# Substitutions in a nanobody against ribosomal protein bL21

An exposed leucine on a β-strand marked the site modelled on large ribosomal subunit protein bL21 from *Polynucleobacter necessarius* subsp. *necessarius*. It offered a nonpolar surface to the binder, a nanobody (VHH), while another part of the site presented a glycine backbone with glutamates to either side.

Target sequence: MYAVIKTGGKQYKVAAGEKLKIEQIPAEIGSEITLDQVLAVGESASLKLGDPLVNGAAVMATVVSQGRHDKVTIFKMRRRKHYQKHQGHRQNFTEILINTIKA

Starting nanobody sequence: QVQLVESGGGLVRTGGSLRLSCAASGSSVSMNIVKWYRQAPGLQREWIATIFDDGRTYYASSVEGRFTGSRENEETVYLYLNNLEPEDTAVYYCEVIDFEASEPYWGQGTQVTVSS

Backbone model:
């Protein structure tokens, strides 16, 4: 079973046990979040499409990490001196682990 | 049929310690994520700890430094409660998330009472 969810203006195809990085959500690491903007739910040979959302569907997930794209210790000082390498796009993310899909 | 049983609750004095357990029995279950919650009388259920299958553990700020979760084996998880305070009085529940299951499994709860 998989779902297509919308969060932070982006869509994601997810299944239980998958990890993915999404637009940051303020939540404690280890806590549960509910992603209730479900656009579709699919299983093998069948697909349930929302209009625009699948009623009663939700995706439960556990927060695994909160961060910005990585490598905190290696280049902080040196990158500051040469910051124009990445023109203003280091985005914050929340990494989640999909618990269950309620359809 | 999967059956989750919490145990190890009881009456303790302030500053005391308890070890809670969450054990699965019956049919095969994968303890992919184990979470601990508590519910004090008249309050909403509160998340307190998460134990991932890779051994990582995370805690709510209200219990961090005092509570420790660990996996004993594939069927049993512990929560060690140290330096207990009266505010820790609650029914403690485990939730088991199995990625092959359609819903999480819940235990019946174990009462922890901390007296002054």

All structures, and all verdicts on whether a substitution helped, hurt or made no difference to binding, were computed rather than measured. Residues are numbered sequentially along each chain, not by an antibody scheme.

In the starting model, that leucine, target Leu97, lay against binder Ile33 in CDR1, Phe52 in CDR2 and Phe99 in CDR3. Binder Trp47 and Thr50 hydrogen-bonded to the backbone of target Gly30, and binder Lys35 to target Thr62. Like charges also faced each other, with binder Arg56 near target Lys19 and binder Glu95 near target Glu32. Each variant was made from the running best, initially this design, and compared with it.

## F99M and P104R

Together, F99M and P104R in CDR3 were predicted to impair binding severely. Binder Phe99 had covered target Ala16, Gly17, Leu97 and Asn99, whereas binder Pro104 only grazed target Thr100. The variant could not be placed reliably on the target. Losing the aromatic ring was a plausible cause, but its effect could not be separated from that of the new arginine, and both substitutions were dropped.

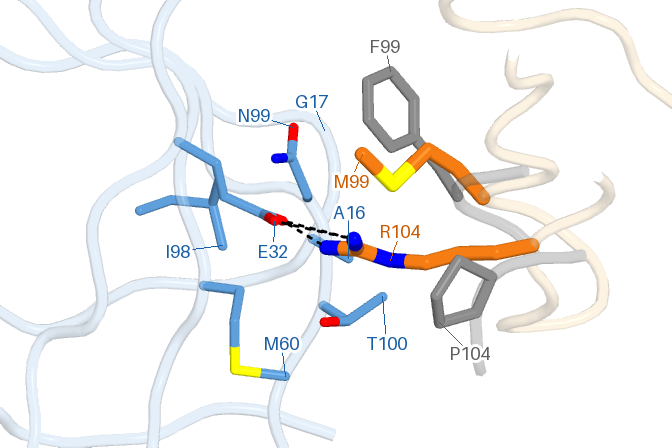
F99M and P104R, with old side chains in gray, new ones in orange and target residues, including Ala16, Gly17, Asn99 and Thr100, in blue. Here and below, any dashes link polar atoms that lie close in one sampled model; the discussion ignores those that don't recur across predictions.

## F99H

F99H gave a large predicted loss and was discarded. Histidine retains a flat ring but is smaller and more polar than phenylalanine, so it may have been a poor partner for target Ala16 and Leu97. No dependable model of the complex emerged to confirm this.

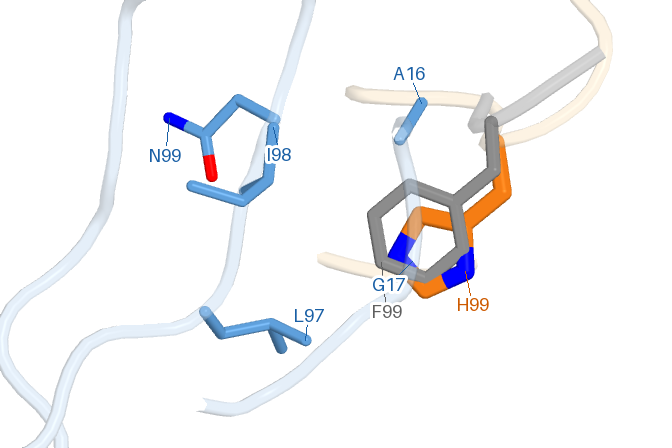
F99H laid onto the earlier design's pose, with target Ala16, Gly17, Leu97, Ile98 and Asn99.

## P104Y

The P104Y variant was predicted to bind worse. Binder Pro104 had made only marginal contact with target Thr100, and the variant's placement was uncertain, so the contacts explained little. Tyrosine may have been too bulky for this part of CDR3. The running best was unchanged.

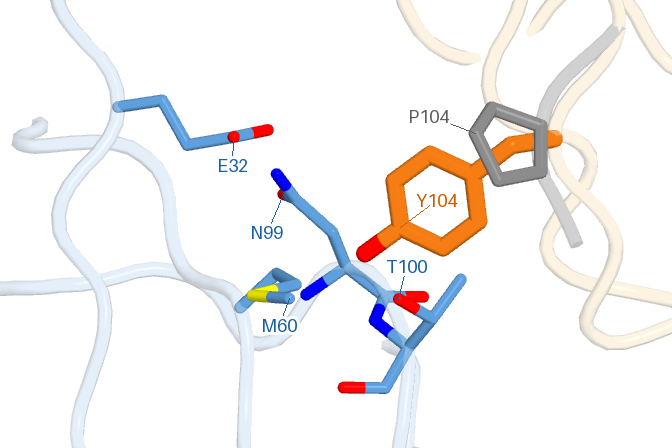
P104Y laid onto the earlier design's pose, with target Glu32, Met60, Asn99 and Thr100.

## I33D

I33D in CDR1 was computed to be strongly unfavorable and was not kept. Binder Ile33 had rested against target Leu97, pairing one hydrocarbon side chain with another. The variant had no well-defined binding mode, but a carboxylate there would probably have had to shed water with nothing on the leucine to compensate.

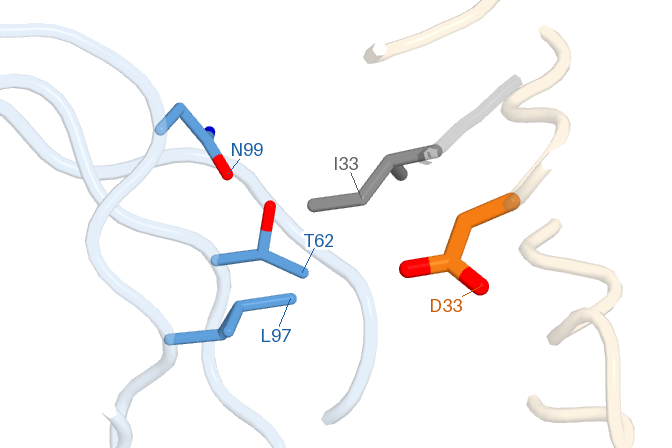
I33D beside target Thr62, Leu97 and Asn99.

## Y59W

A large predicted loss followed Y59W in CDR2. Binder Tyr59 had only brushed target Glu28, too faint a contact to account for the result, and the variant yielded no trustworthy complex. The larger indole might have disturbed neighboring binder residues such as Tyr58, which lay directly on the target. Tyrosine stayed.

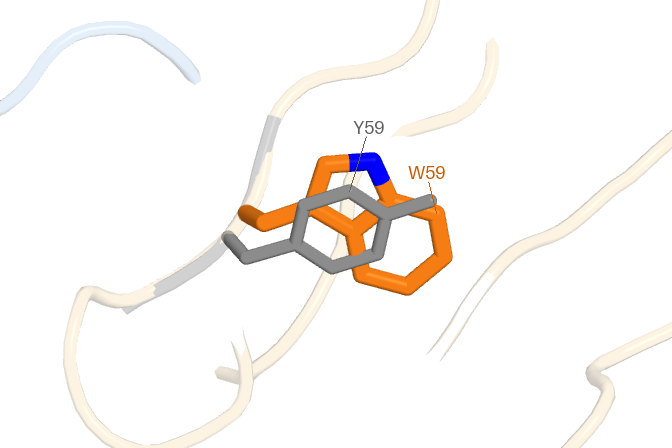
Y59W, with no target residue close enough to be drawn.

## F99Y

F99Y was predicted to impair binding. The binder's tyrosine still met target Leu97 but gave up the contacts with target Ala16, Gly17 and Asn99. Meanwhile, binder Phe52 left target Leu97 and picked up target Gly30. These shifts suggested that the added hydroxyl did not fit the original arrangement and displaced the binder. The variant was set aside.

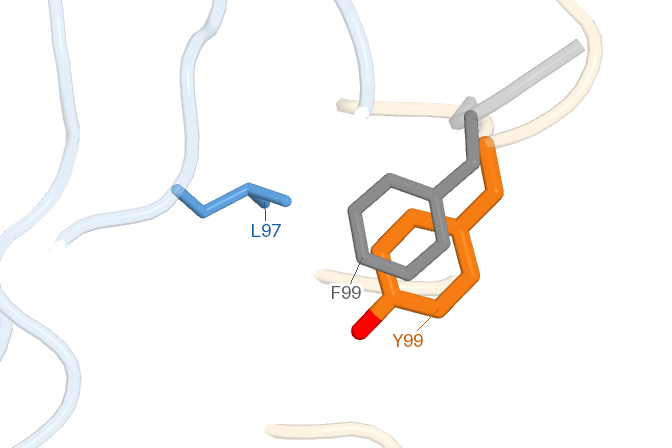
F99Y near target Leu97, with the old binder laid onto the new pose.

## I97L

With I97L in CDR3, the nanobody was predicted to bind far worse. Binder Ile97 had sat against target Asn99, and the new side chain's contacts could not be established. Leucine has the same size and similar hydrophobicity, which pointed to shape: branching at the β-carbon may have suited the contact or supported the base of CDR3. Isoleucine was retained.

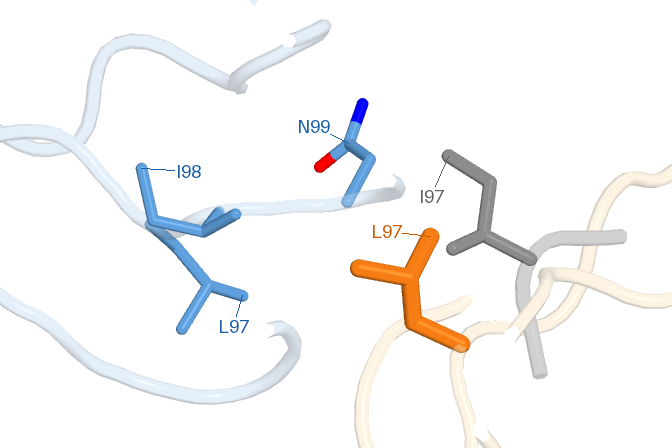
I97L beside target Leu97, Ile98 and Asn99.

## Y58N and S102Y

The combination of Y58N in CDR2 and S102Y in CDR3 was computed to be highly unfavorable. Binder Tyr58 had lain across target Ile29 and Gly30, while binder Ser102 scarcely reached target Thr100. Removing a broad contact, adding bulk at the rim, or both could have been responsible. The modelled complex was too uncertain to say, and neither substitution was kept.

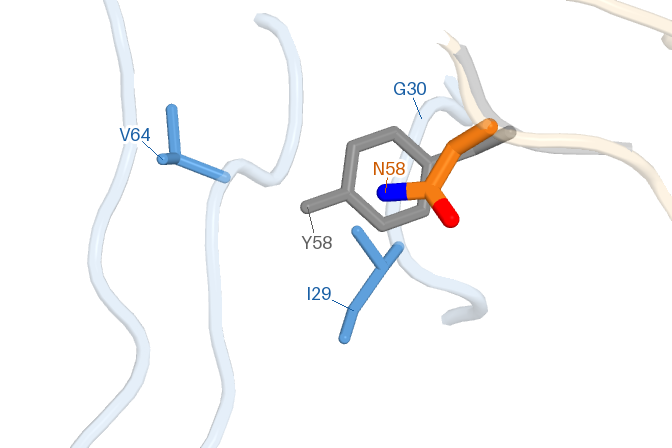
Y58N beside target Ile29, Gly30 and Val64.

## F99I

F99I was predicted to impair binding greatly, and no reliable complex was obtained. Isoleucine is nonpolar, but its short, branched side chain probably could not span the target surface from Ala16 and Gly17 to Leu97 and Asn99. Taken with the histidine and tyrosine variants, this suggested a preference for phenylalanine's particular size and flat, nonpolar face. Binder Phe99 remained.

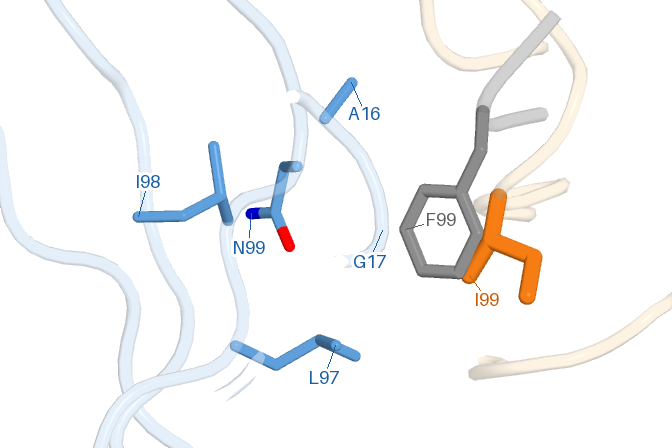
F99I with target Ala16, Gly17, Leu97, Ile98 and Asn99.

## E100K

E100K in CDR3 gave a predicted gain, and the variant became the running best. Neither the glutamate nor the lysine held a persistent contact with the target, although the backbone of binder Ser61, in the framework, gained a hydrogen bond to target Glu28. Local contacts therefore did not explain the result. Reversing the charge may have eased longer-range repulsion from a site containing target Glu28 and Glu32.

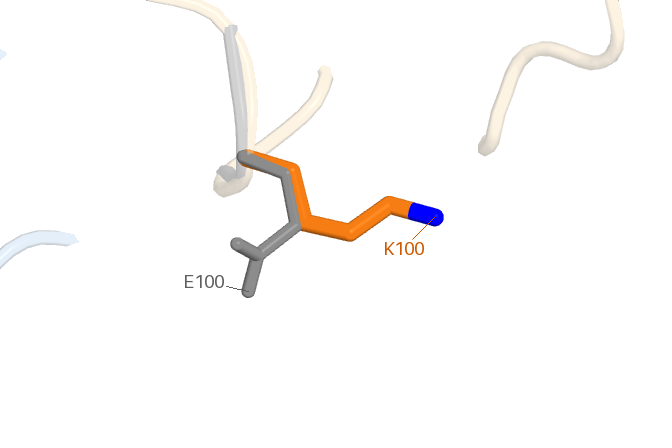
E100K, with no target residue near enough to be shown.

## K35N

The K35N variant was predicted to bind much worse and was dropped. Binder Lys35 in CDR1 had both leaned on target Thr62 and hydrogen-bonded to it. Asparagine can also donate hydrogen bonds, but it lacks lysine's reach and positive charge. Either might have mattered, since the variant's position on the target was unresolved.

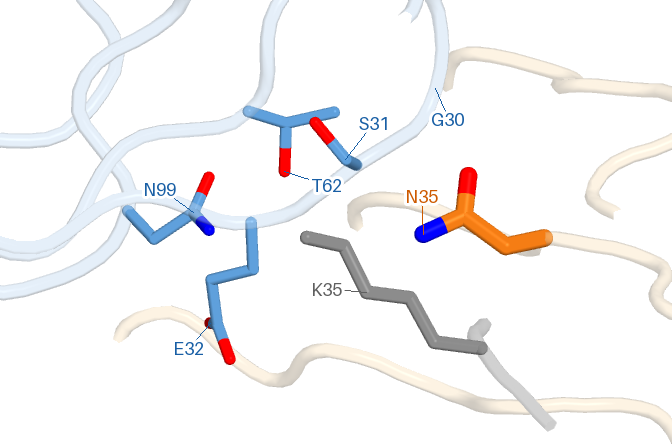
K35N with target Gly30, Ser31, Glu32, Thr62 and Asn99.

## R56Y

R56Y in CDR2 produced a large predicted loss. It removed the positive charge that binder Arg56 had held near target Lys19, yet the variant found no convincing fit, so the known contacts did not explain the outcome. A rigid ring may have been harder to accommodate than a flexible, well-solvated side chain. Arginine was kept.

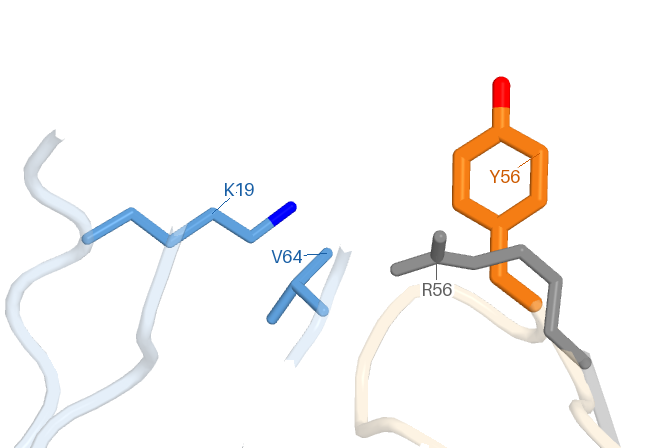
R56Y beside target Lys19 and Val64.

## S28T

S28T in CDR1 left predicted binding essentially unchanged. Neither serine nor threonine engaged the target consistently, so the extra methyl group presumably had little to affect. The substitution was not carried forward.

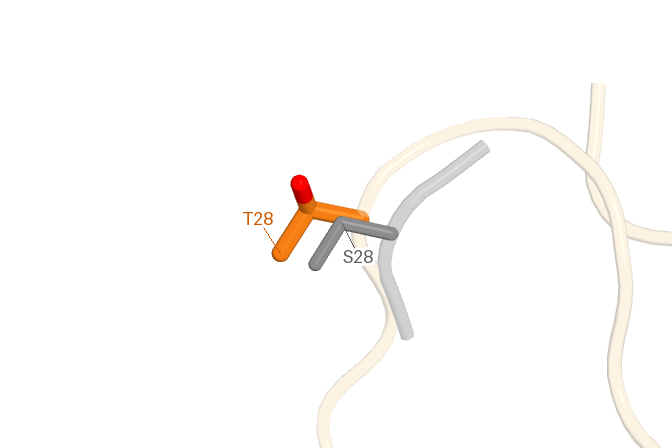
S28T, with no target residue within drawing distance.

## E95Q and P104A

Together, E95Q and P104A in CDR3 were predicted to improve binding. Binder Glu95 had placed a negative charge near target Glu32, whereas the neutral glutamine merely brushed that residue. Binder Ala104, like the proline, only grazed target Thr100. New hydrogen bonds ran from binder Lys35 to the backbone of target Gly30 and from binder Ser102 to the backbone of target Ile101.

Relief of repulsion was one plausible cause, and a CDR3 backbone freed from proline's constraint was another. Neither substitution was tried alone, and both joined E100K in the running best.

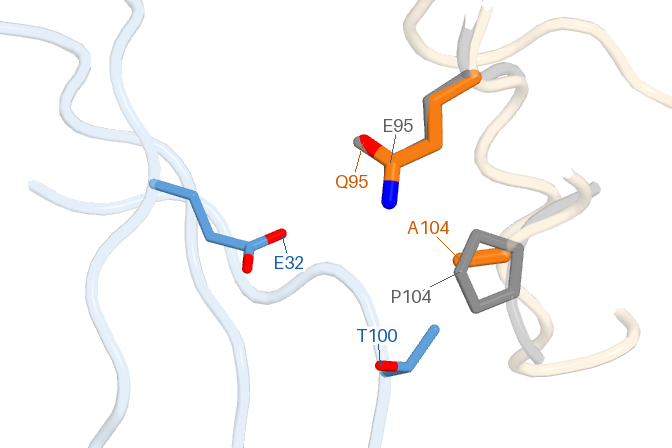
E95Q and P104A with target Glu32 and Thr100.

## I33M and T50Q

Pairing I33M in CDR1 with T50Q in CDR2 was computed to be strongly unfavorable. Binder Ile33 had contacted target Leu97, and binder Thr50 had nestled against target Gly30 while hydrogen-bonding to its backbone. Both substitutions replaced a compact, β-branched side chain with a longer one, which may have crowded the interface. The variant could not be positioned with confidence, neither substitution could be singled out, and both were discarded.

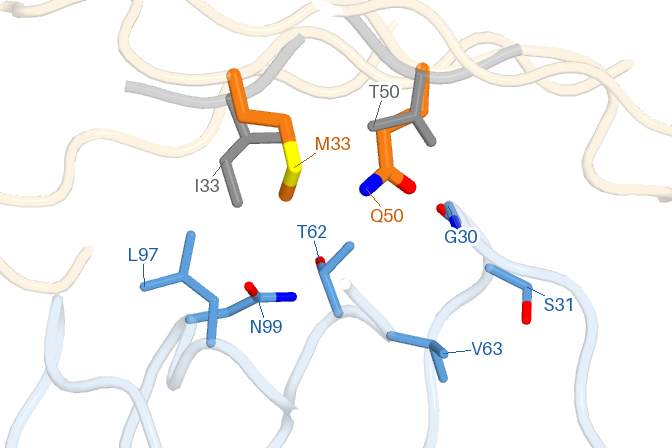
I33M and T50Q laid onto the earlier design's pose, with target residues including Gly30, Thr62 and Leu97.

## F52T

F52T in CDR2 was computed to be roughly neutral. Binder Phe52 had covered target Thr62, Val64 and Leu97, of which threonine reached only Leu97. Salt bridges appeared between binder Lys35 and target Glu32 and between binder Asp54 and target Lys19. Binder Tyr58 recovered a contact with target Gly30 seen in the starting model, while binder Lys35 lost its hydrogen bond to that glycine's backbone. The changes appeared to offset one another, and the running best stood.

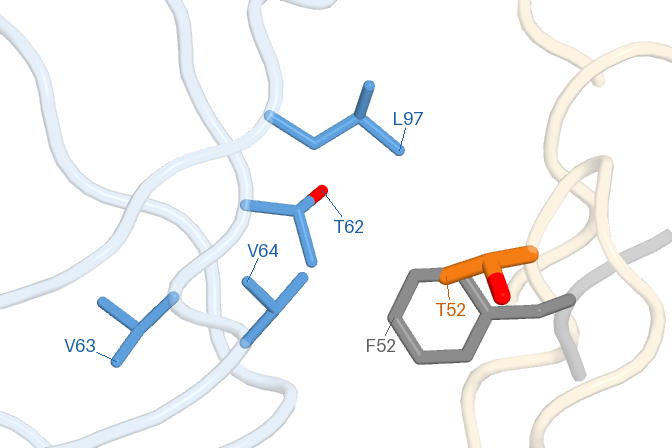
F52T with target Thr62, Val63, Val64 and Leu97.

## F52L

With F52L, the nanobody was predicted to bind better, and this variant became the running best. Leucine only skimmed target Val64 and Leu97, making less direct contact than phenylalanine had. Binder Tyr58, however, settled against target Gly30 and gained a hydrogen bond to the backbone of target Val64. A smaller residue at binder position 52 may have let CDR2 seat more closely, with leucine suiting the nonpolar surroundings better than threonine.

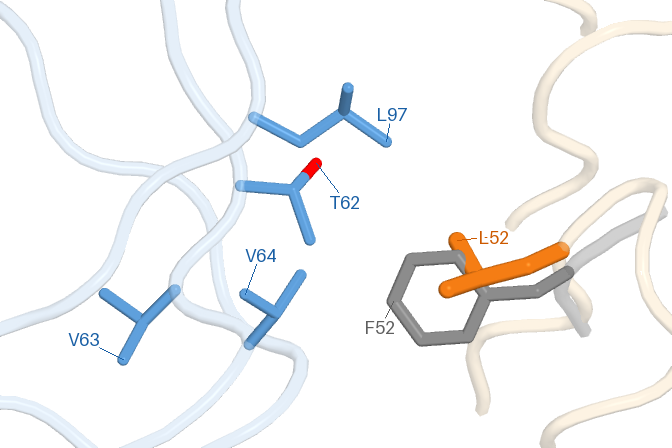
F52L with target Thr62, Val63, Val64 and Leu97.

## S102N

S102N in CDR3 was computed to be favorable and entered the running best. Asparagine preserved the serine's hydrogen bond to the backbone of target Ile101 and also lay against target Thr100. Its somewhat longer side chain probably added contact surface while still satisfying the same backbone.

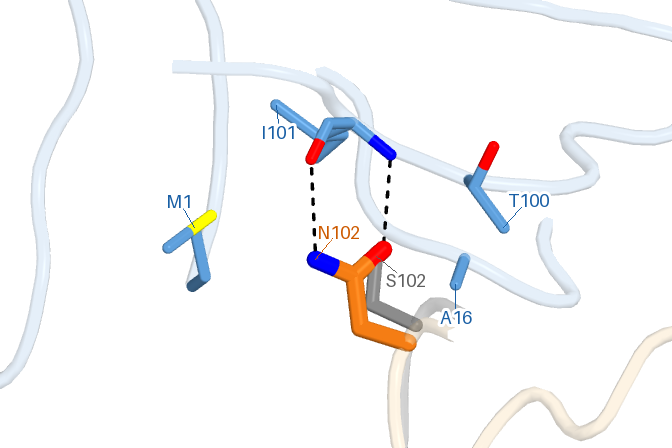
S102N with target Met1, Ala16, Thr100 and Ile101.

## R56K

The R56K variant was predicted to bind about as well as the running best and was not adopted. Lysine, like arginine, left a positive charge near target Lys19. Alongside R56Y, this suggested that a long, flexible, cationic side chain suited the position despite the neighboring charge, and that arginine's guanidinium group was not specifically required.

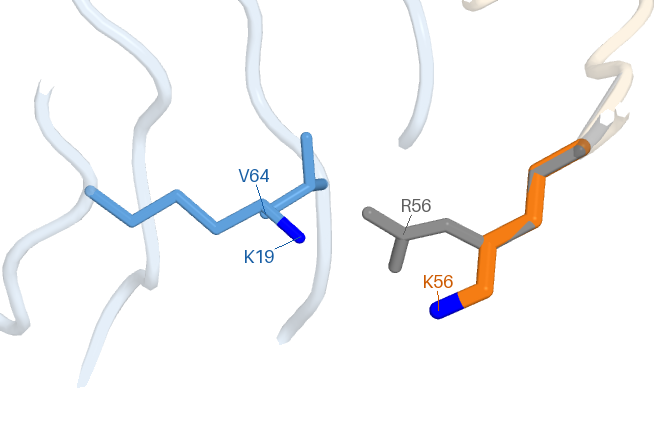
R56K beside target Lys19 and Val64.

## The design with F52L, E95Q, E100K, S102N and P104A

The best design overall carried these five substitutions. It was predicted to bind far better than the starting nanobody, and its interface was modelled with confidence.

Final nanobody sequence: QVQLVESGGGLVRTGGSLRLSCAASGSSVSMNIVKWYRQAPGLQREWIATILDDGRTYYASSVEGRFTGSRENEETVYLYLNNLEPEDTAVYYCQVIDFKANEAYWGQGTQVTVSS

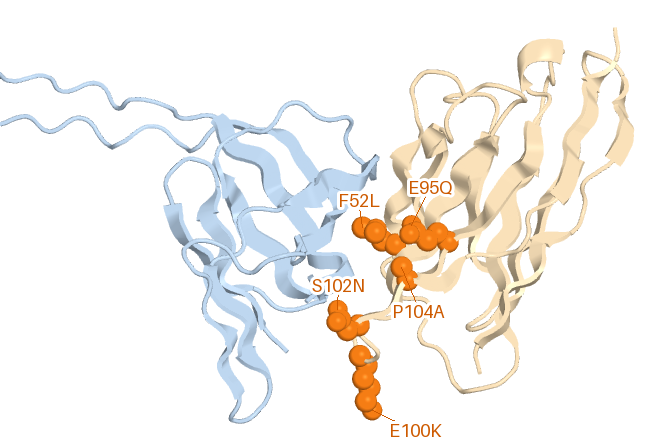
The whole final complex, with the target in pale blue, the binder in pale orange and the side chains that differ from the start as orange spheres.

## What the predictions favored against bL21

The predictions favored closely fitted nonpolar side chains around target Leu97 and Asn99. On the binder, these were isoleucine at positions 33 and 97 and phenylalanine at 99, whose ring extended to target Ala16 and Gly17. Binder position 52 was more tolerant, with leucine preferred to phenylalanine or threonine despite its lighter contact.

Much of the remaining interface relied on hydrogen bonds to the target's backbone. Target Gly30 was engaged by binder Trp47, the compact Thr50 and the long Lys35, which also bonded to target Thr62. Binder Tyr58 covered target Ile29 and Gly30 and reached the backbone of target Val64, while a small polar residue at binder position 102, preferably asparagine, held the backbone of target Ile101. The case for binder Trp47, Thr50 and Tyr58 rested mainly on their contacts, because the first was never varied and the others changed only in pairs.

The favored binder also had a less acidic CDR3, with lysine at 100 and with glutamine at 95 accompanied by alanine at 104. At binder position 56, either arginine or lysine served.

The predictions argued against replacing binder Phe99, putting an acidic residue at 33, moving the branch point at 97, exchanging Lys35 for a short neutral residue, or adding aromatic bulk at 56, 59 or 104.